The target is a bacterial response regulatory domain, a fold typical of two-component signalling proteins. The binding site spans helices, strands and loops, and mixes aromatic and aliphatic side chains with charged ones.

Target sequence: MKASKNILIVDDDVDFVEATKLVLEKSGYHVETCMSAQACLEKMKAKVPDLIIMDVMMETDHSGFDLCREIRRNQDTKEIPILMLTAVDEKYRMNFGTAAGDESWLPVDCYIDKPVEAKVLLERINKLLG

The starting binder is a nanobody: QVQLVESGGGSVQAGGSLRLSCAASGTTSSLNVAGWFRQAPGKEREGVAALNIGFGATYYADSVKGRFTVSLDNAKNTVYLQMNSLKPEDTALYYCAASDLVGPGPFAPSTYEYWGQGTQVTVSA

Computed backbone of the complex, before any changes:
């Protein structure tokens, strides 16, 4: 029996967020959204999600990598699967080691390049939620 | 779903070079990471080099830094390991590995879902 899973989308692109929310809700997920790192942290205090979809760059805050590291530092949230969304141009312009904070491994569980197809996104979410 | 086939192994004298290839087929667009491992007789399999496919970051074991280079040809779905300044200690069966997920680290075997059959590299003194 499939339990209802709660997904948190962290992305400041309103159109992407709304389209993605509809796709996930049609597949049976409960979805919440936030547009900034601070809003994300506040929502997680109230309700810990089962998975986070995280945009690499948010216009109003530090990079999504910084938020992912903060999530990994908190005992209550450090094990939550994080799926990161990337833009090809941002990926190539950003020094990967510098963006990740050092030469260490990534603070996320998987990533997908934008634009993302709904089928690919759902397959990765299913794999992460196991 | 993903099959990995290594090639390019062989025998070479110390100081020589070899380039290993790992051709991936199947649903390869989902891969996040690829890596190279090696295993000498009687020893544990160890990570040698790894590549984050989407971001292009590369990782190397200390024993091979400066001598080995990992790279990717997206058009051919092929990962390469260029091995220069080879030493007898590099003699091993070399495995290509890949995964849809990032996993715990570049040199942890548990990171990788898919494995090739291996290609032998022998370096004589």
């Amino acid at each position: 029996m499939k339990a209802s899973k709660n997904i948190l989308i962290v992305d400041d692109d309103v159109d992407f967020v709304e389209a993605t929310k509809l796709v996930l809700e049609k597949s049976g997920y409960h979805v919440e959204t936030c547009m900034s790192a601070q809003a994300c942290l506040e929502k997680m205090k109230a309700k810990v999600p089962d998975l986070i979809i995280m945009d690499v760059m948010m216009e109003t805050d530090h990079s999504g990598f910084d938020l992912c590291r903060e999530i990994r530092r908190n005992q209550d949230t450090k094990e939550i699967p994080i799926l990161m969304l990337t833009a090809v141009d941002e990926k190539y312009r950003m020094n990967f080691g510098t963006a990740a904070g050092d030469e260490s491994w990534l603070p996320v569980d998987c990533y997908i390049d934008k634009p993302v197809e709904a089928k690919v996104l759902l397959e990765r979410i299913n794999k992460l939620l196991g | 779903q993903v099959q990995l086939v290594e090639s390019g192994g062989g025998s070479v004298q110390a100081g020589g070079s070899l380039r290993l290839s790992c051709a991936a087929s199947g649903t390869t667009s989902s891969l996040n990471v690829a890596g190279w491992f090696r295993q000498a007789p009687g020893k544990e399999r160890e990570g040698v080099a790894a590549l984050n496919i989407g971001f292009g970051a590369t990782y190397y074991a200390d024993s091979v830094k400066g001598r080995f280079t990992v790279s990717l040809d997206n058009a051919k779905n092929t990962v390469y390991l260029q091995m220069n300044s080879l030493k007898p200690e590099d003699t091993a069966l070399y495995y290509c590995a890949a995964s849809d997920l990032v996993g715990p680290g570049p040199f942890a075997p548990s990171t990788y879902e898919y494995w090739g059959q291996g290609t032998q590299v022998t370096v004589s003194a």

Numbering runs sequentially along each chain, not by an antibody scheme. All structures and outcomes here are model predictions, and none is an experimental result. Each round is compared with the parent sequence, meaning the best design so far.

Round 1 tries S29T+S30Y+F55Q+T111I. In CDR2, Phe55 packs against the target's Phe65, Thr86, Lys91, Leu106 and Tyr111. In CDR1, Ser29 has no stable contact and the Ser30 backbone hydrogen-bonds to target Arg124, while CDR3's Thr111 grazes target Trp105. The result is a predicted loss, with no reliable pose. Polar glutamine may suit the ring's largely nonpolar surroundings poorly, though the other replacements could contribute.

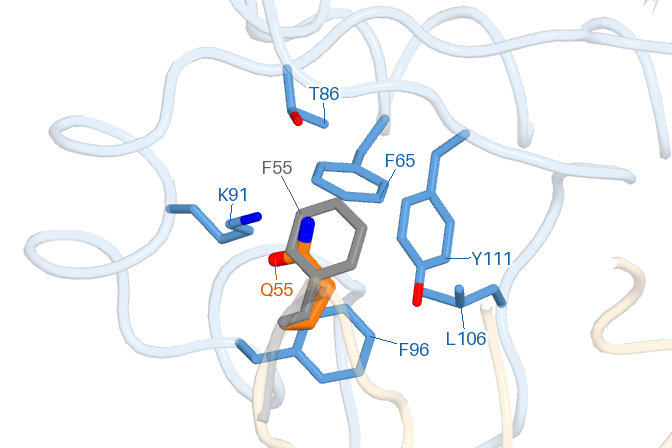
F55Q overlaid on the parent pose near target Phe65, Leu106 and Tyr111, with the old side chain gray, the new one orange and target residues blue. The close-ups each come from a single predicted structure, whose polar contacts are dashed; only those that persist from model to model count as bonds in the text.

Round 2 changes that same ring alone, with F55R. The calculation disfavors it and cannot place the binder confidently. A positive charge probably fits badly among hydrophobic side chains and beside target Lys91.

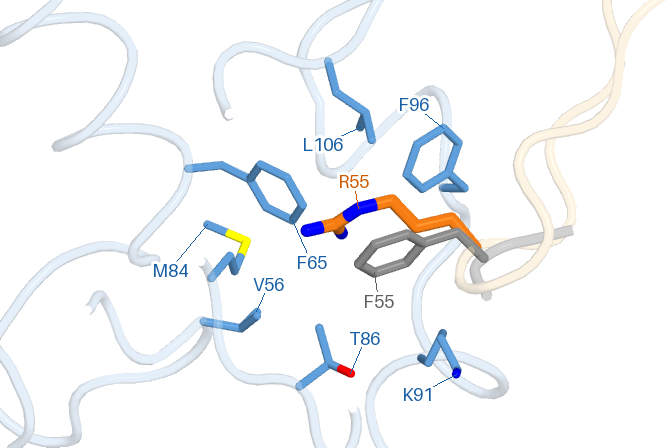
F55R overlaid on the parent pose near target Phe65, Met84 and Lys91.

Round 3 combines F55D+G105Y+P106A+Y114D. Besides Phe55, this alters CDR3, where Pro106 rests on target Trp105, Gly105 brushes it, and Tyr114 brushes target Lys127. A predicted loss follows, and the pose is uncertain. Burying aspartate is likely costly, but its effect cannot be separated from the rest.

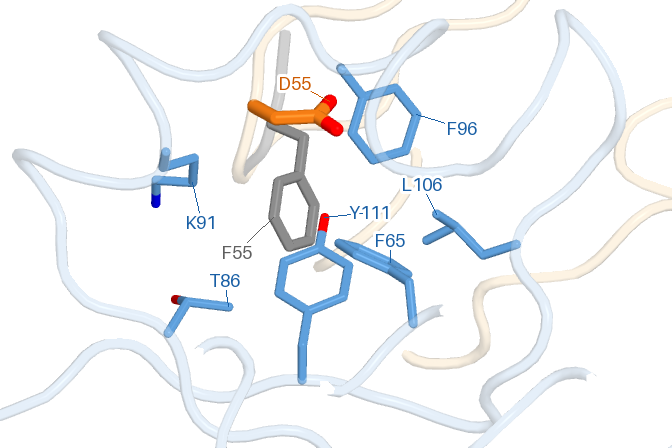
F55D overlaid on the parent pose near target Phe65, Lys91 and Tyr111.

In round 4, the replacements are A57V+G103Q+G105V. The binder's Ala57 lies against target Phe96, its Gly103 backbone hydrogen-bonds to target Trp105, and its Gly105 skims that tryptophan. This set is disfavored and yields no dependable pose. Glycine permits backbone angles that other residues resist, so CDR3 may be distorted.

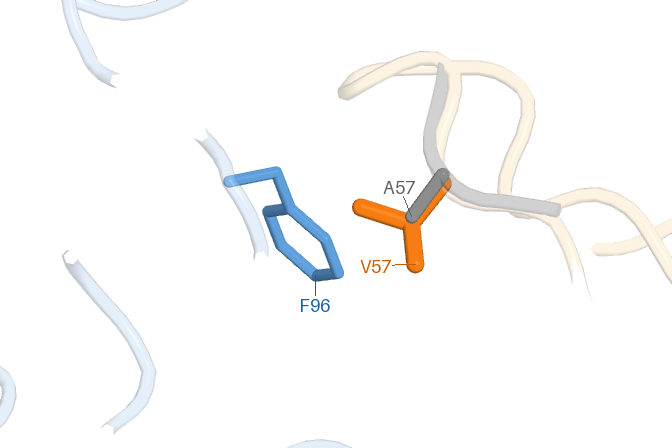
A57V overlaid on the parent pose beside target Phe96.

Round 5 tests N32M+F55W+Y59P+P106T. Asn32 in CDR1 packs on target Cys110 and Tyr111 and hydrogen-bonds to the latter through both backbone and side chain. The binder's Phe55 occupies its hydrophobic patch, and its Tyr59 and Pro106 lean on target Trp105. The model predicts a loss, without settling on a pose. Methionine cannot reproduce the amide's hydrogen bonding, one of several possible causes.

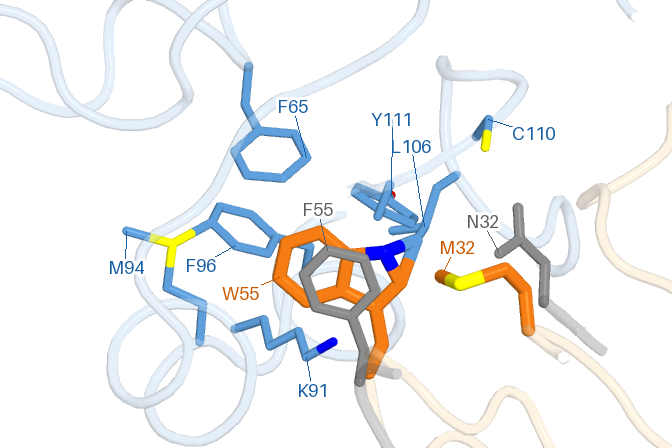
F55W and N32M with target Phe65, Phe96, Cys110 and Tyr111.

Round 6 brings S29Q+G54E+F55R+G105I. The binder's Gly54, next to the Phe55 ring, makes backbone hydrogen bonds to target Lys91 and Tyr111; its Ser29 and Gly105 touch little or nothing. The outcome is a predicted loss with no trustworthy pose. F55R, already disfavored alone, could be enough to explain it.

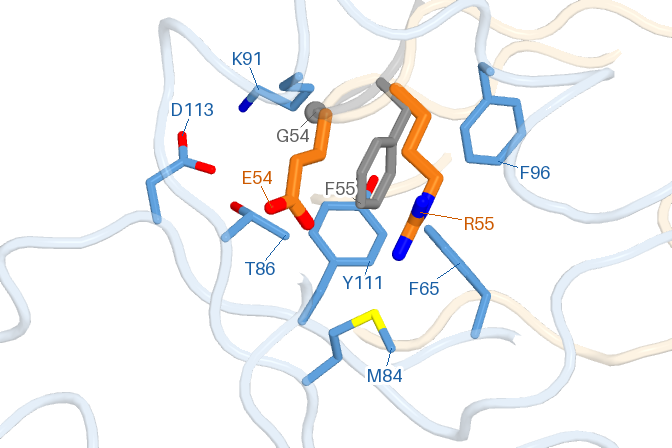
F55R and G54E overlaid on the parent pose near target Phe65, Lys91 and Tyr111.

Round 7 makes one replacement, N52M. Asn52 in CDR2 packs against target Leu106 and Tyr111 and hydrogen-bonds to the tyrosine. The calculation strongly favors the change, and the variant becomes the parent sequence. Met52 gives up the hydrogen bond and packs on target Trp105 and Leu106. Nonpolar contact seems to be worth more here than a partly buried amide.

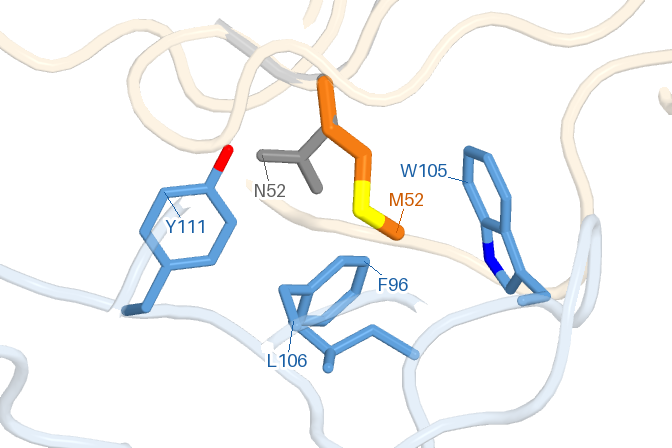
N52M with target Trp105, Leu106 and Tyr111.

Round 8 applies F55R to this parent, whose Phe55 contacts target Phe65, Thr86, Phe96, Leu106 and Tyr111. The predicted loss is large, and no confident pose emerges. As before, the patch appears to resist a charged side chain.

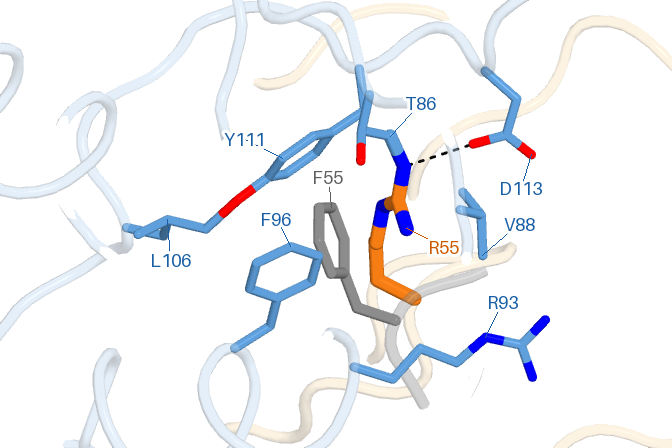
F55R with target Arg93, Phe96, Leu106 and Tyr111.

Round 9 isolates S30Y, at the serine whose backbone bonds to target Arg124. The prediction is essentially unchanged, so the parent sequence stays. Tyr30 packs on target Val120, but the Arg124 bond disappears, as do the binder's Gly54 bond to target Arg93 and its Phe55 contact with target Leu106. These changes may simply offset one another.

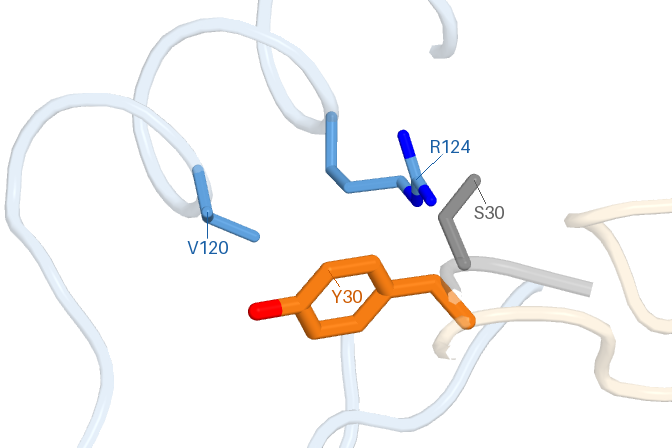
S30Y with target Val120 and Arg124.

Round 10 tries S30P+G54V+F55L+V102P. The binder's Ser30 and Gly54 backbones bond to target Arg124 and Arg93, respectively, and Phe55 sits in its patch. Val102 in CDR3 packs on target Trp105, Leu106, Val108, Asp109 and Tyr111, with hydrogen bonds from its backbone to Trp105 and to the backbone of Asp109. The set is heavily disfavored, leaving the pose unresolved. Proline lacks a backbone NH and could break that pairing, although no single replacement can be blamed.

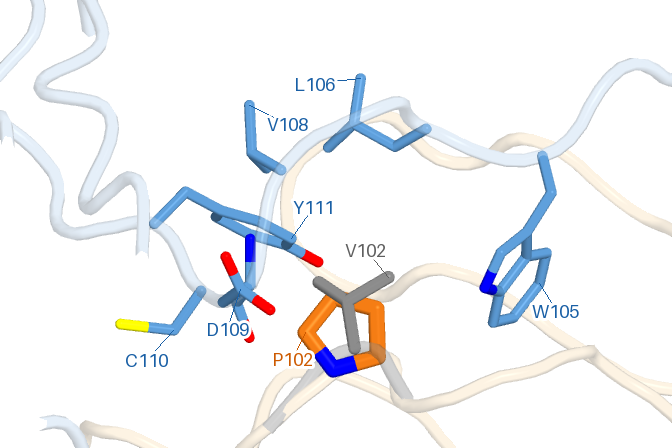
V102P overlaid on the parent pose near target Trp105, Val108 and Asp109.

Round 11 concentrates on CDR3 with D100G+V102A+G103P. Asp100 forms a salt bridge with target Lys127 and a backbone hydrogen bond to target Arg124, while the binder's Val102 and Gly103 hold target Trp105. A large predicted loss results, with no reliable placement. Removing the charge, shrinking the valine and stiffening the backbone may together undo the loop's fit.

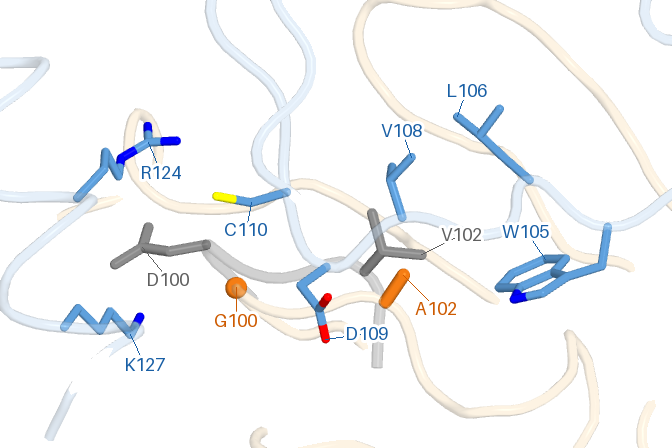
V102A and D100G with target Trp105, Asp109, Arg124 and Lys127.

Round 12 introduces M52I+G56R+S110R. The binder's Met52 packs on target Trp105 and Leu106, while its Gly56 and Ser110 have no lasting contacts. This is a predicted gain, and all three replacements enter the parent sequence. Ile52 keeps both contacts and adds target Tyr111, which the binder's Val102 ceases to pack against. Of the new arginines, Arg56 only grazes target Tyr92 and Arg110 makes no stable contact. A snugger fit by branched isoleucine is plausible but not isolated.

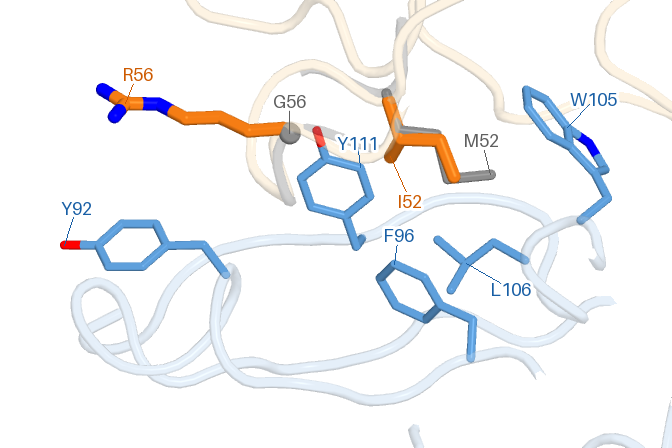
M52I and G56R with target Tyr92, Trp105, Leu106 and Tyr111.

Round 13 tests N32Q+A57W+L101Q+E113Q. The binder's Asn32 engages target Cys110 and Tyr111, and its Ala57 touches target Phe96. In CDR3, Leu101 packs on target Cys110 and Lys127, and Glu113 forms a salt bridge with that lysine. The calculation favors the set, which is carried forward.

Gln32 preserves the hydrogen bonds and also reaches target Arg124. Trp57 covers target Phe65, Phe96 and Leu106, while the binder's Phe55 leaves Phe96 and its Val102 regains target Tyr111. Gln101 touches the target only lightly, and Gln113 loses the salt bridge. The broader packing at binder positions 32 and 57 may outweigh those losses, but neither is tested alone.

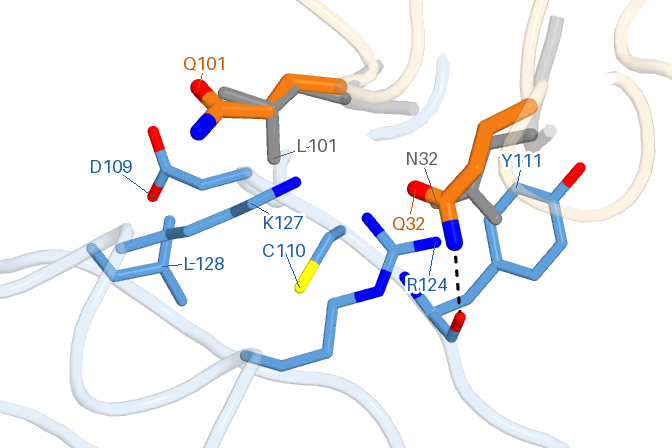
N32Q and L101Q with target Cys110, Tyr111, Arg124 and Lys127.

Round 14 is the reversion Q101L, at a glutamine that brushes target Asp109, Lys127 and Leu128. The calculation shows no clear preference, and Gln101 stays. Leucine just skims target Asp109, Cys110 and Leu128, and the binder's Phe55 loses contact with target Met84. This suggests that L101Q contributes little to the preceding gain.

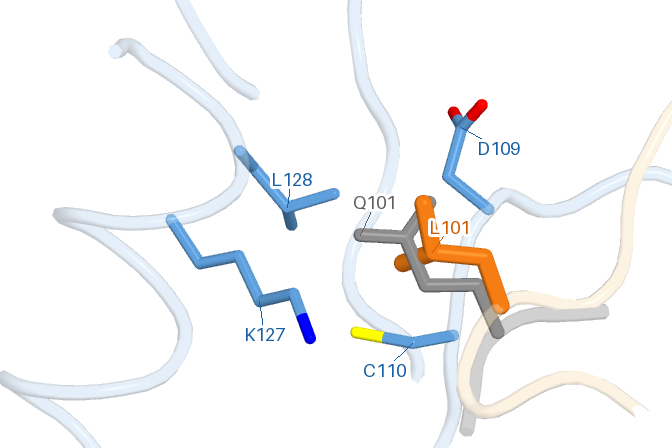
Q101L with target Asp109, Cys110, Lys127 and Leu128.

Round 15 combines Q32L+Q101Y+G105R+P106A. The binder's Gln32 hydrogen-bonds to target Tyr111, its Gln101 makes glancing contacts, and its Gly105 and Pro106 meet target Trp105, the glycine only faintly. The predicted loss is large and the pose uncertain. Leucine cannot supply the amide's hydrogen bond, and the CDR3 replacements may add to the cost.

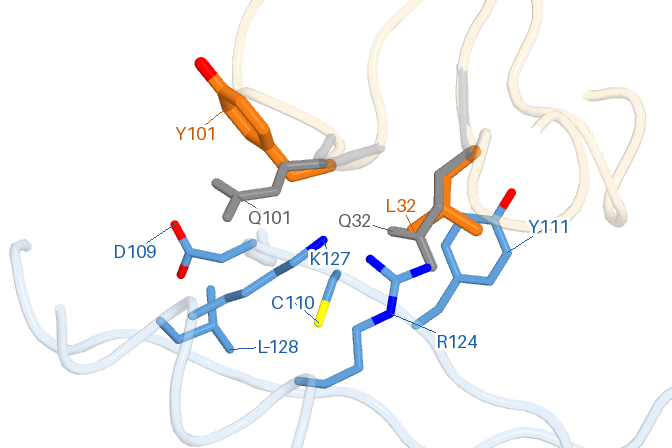
Q32L and Q101Y overlaid on the parent pose near target Cys110, Tyr111 and Lys127.

In round 16, the set is Q32E+R56V+P104F. The binder's Gln32 lies against target Cys110, Tyr111 and Arg124; its Arg56 has no persistent contact, and its Pro104 grazes target Trp105. The calculation strongly disfavors the variant and finds no convincing pose. Glutamate keeps glutamine's shape but cannot donate a side-chain hydrogen bond, which may matter, as may losing the proline.

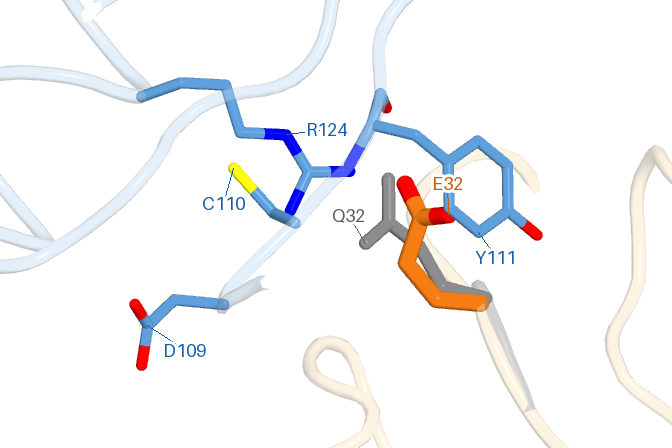
Q32E overlaid on the parent pose near target Cys110, Tyr111 and Arg124.

Round 17 tries F55Y+Y59T+G105I+P106L. The binder's Phe55 now packs on target Phe65, Met84, Thr86, Lys91, Met94, Leu106 and Tyr111. Its Tyr59 bonds to the backbone of target Ser104 and, with its Pro106 and marginally its Gly105, contacts target Trp105. The model predicts a large loss and gives no secure pose. A buried hydroxyl or disrupted packing around the tryptophan could each be responsible.

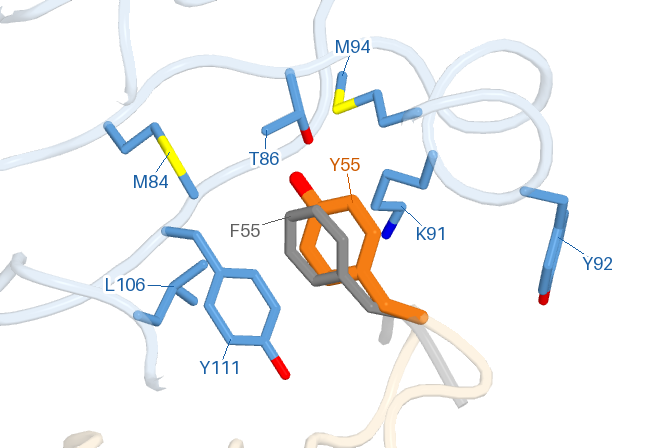
F55Y overlaid on the parent pose near target Met84, Thr86, Met94 and Tyr111.

The best design is the one from round 13, carrying N32Q+N52I+G56R+A57W+L101Q+S110R+E113Q. It is a large predicted gain over the start, with a confidently modelled interface.

Its sequence is: QVQLVESGGGSVQAGGSLRLSCAASGTTSSLQVAGWFRQAPGKEREGVAALIIGFRWTYYADSVKGRFTVSLDNAKNTVYLQMNSLKPEDTALYYCAASDQVGPGPFAPRTYQYWGQGTQVTVSA

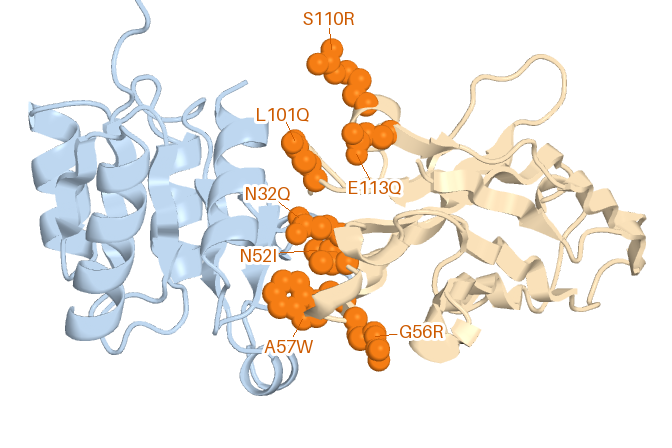
The whole final complex, with the target pale blue, the binder pale orange and side chains that differ from the start as orange spheres.

Against this target, the predictions favor a hydrophobic CDR2. They support phenylalanine at binder position 55, against target Phe65, Leu106 and Tyr111, and methionine or isoleucine at 52, against target Trp105 and Leu106. Tryptophan at 57 extends the packing over target Phe96, though its individual benefit is unproven. Around this core, the favored designs keep a neutral amide at 32 for the backbone of target Tyr111, Val102 for the backbone of target Asp109, and Asp100 for target Lys127. The binder's Tyr59, Gly103 and Pro106 help enclose target Trp105, while positions 30 and 101 tolerate some variation.

The clearest thing to avoid is arginine at binder position 55, and no other replacement tried there appears in a favored design. The predictions also argue against removing the amide at 32 or replacing the glycines at 54, 103 and 105 or the prolines at 104 and 106, though that evidence comes only from combined replacements.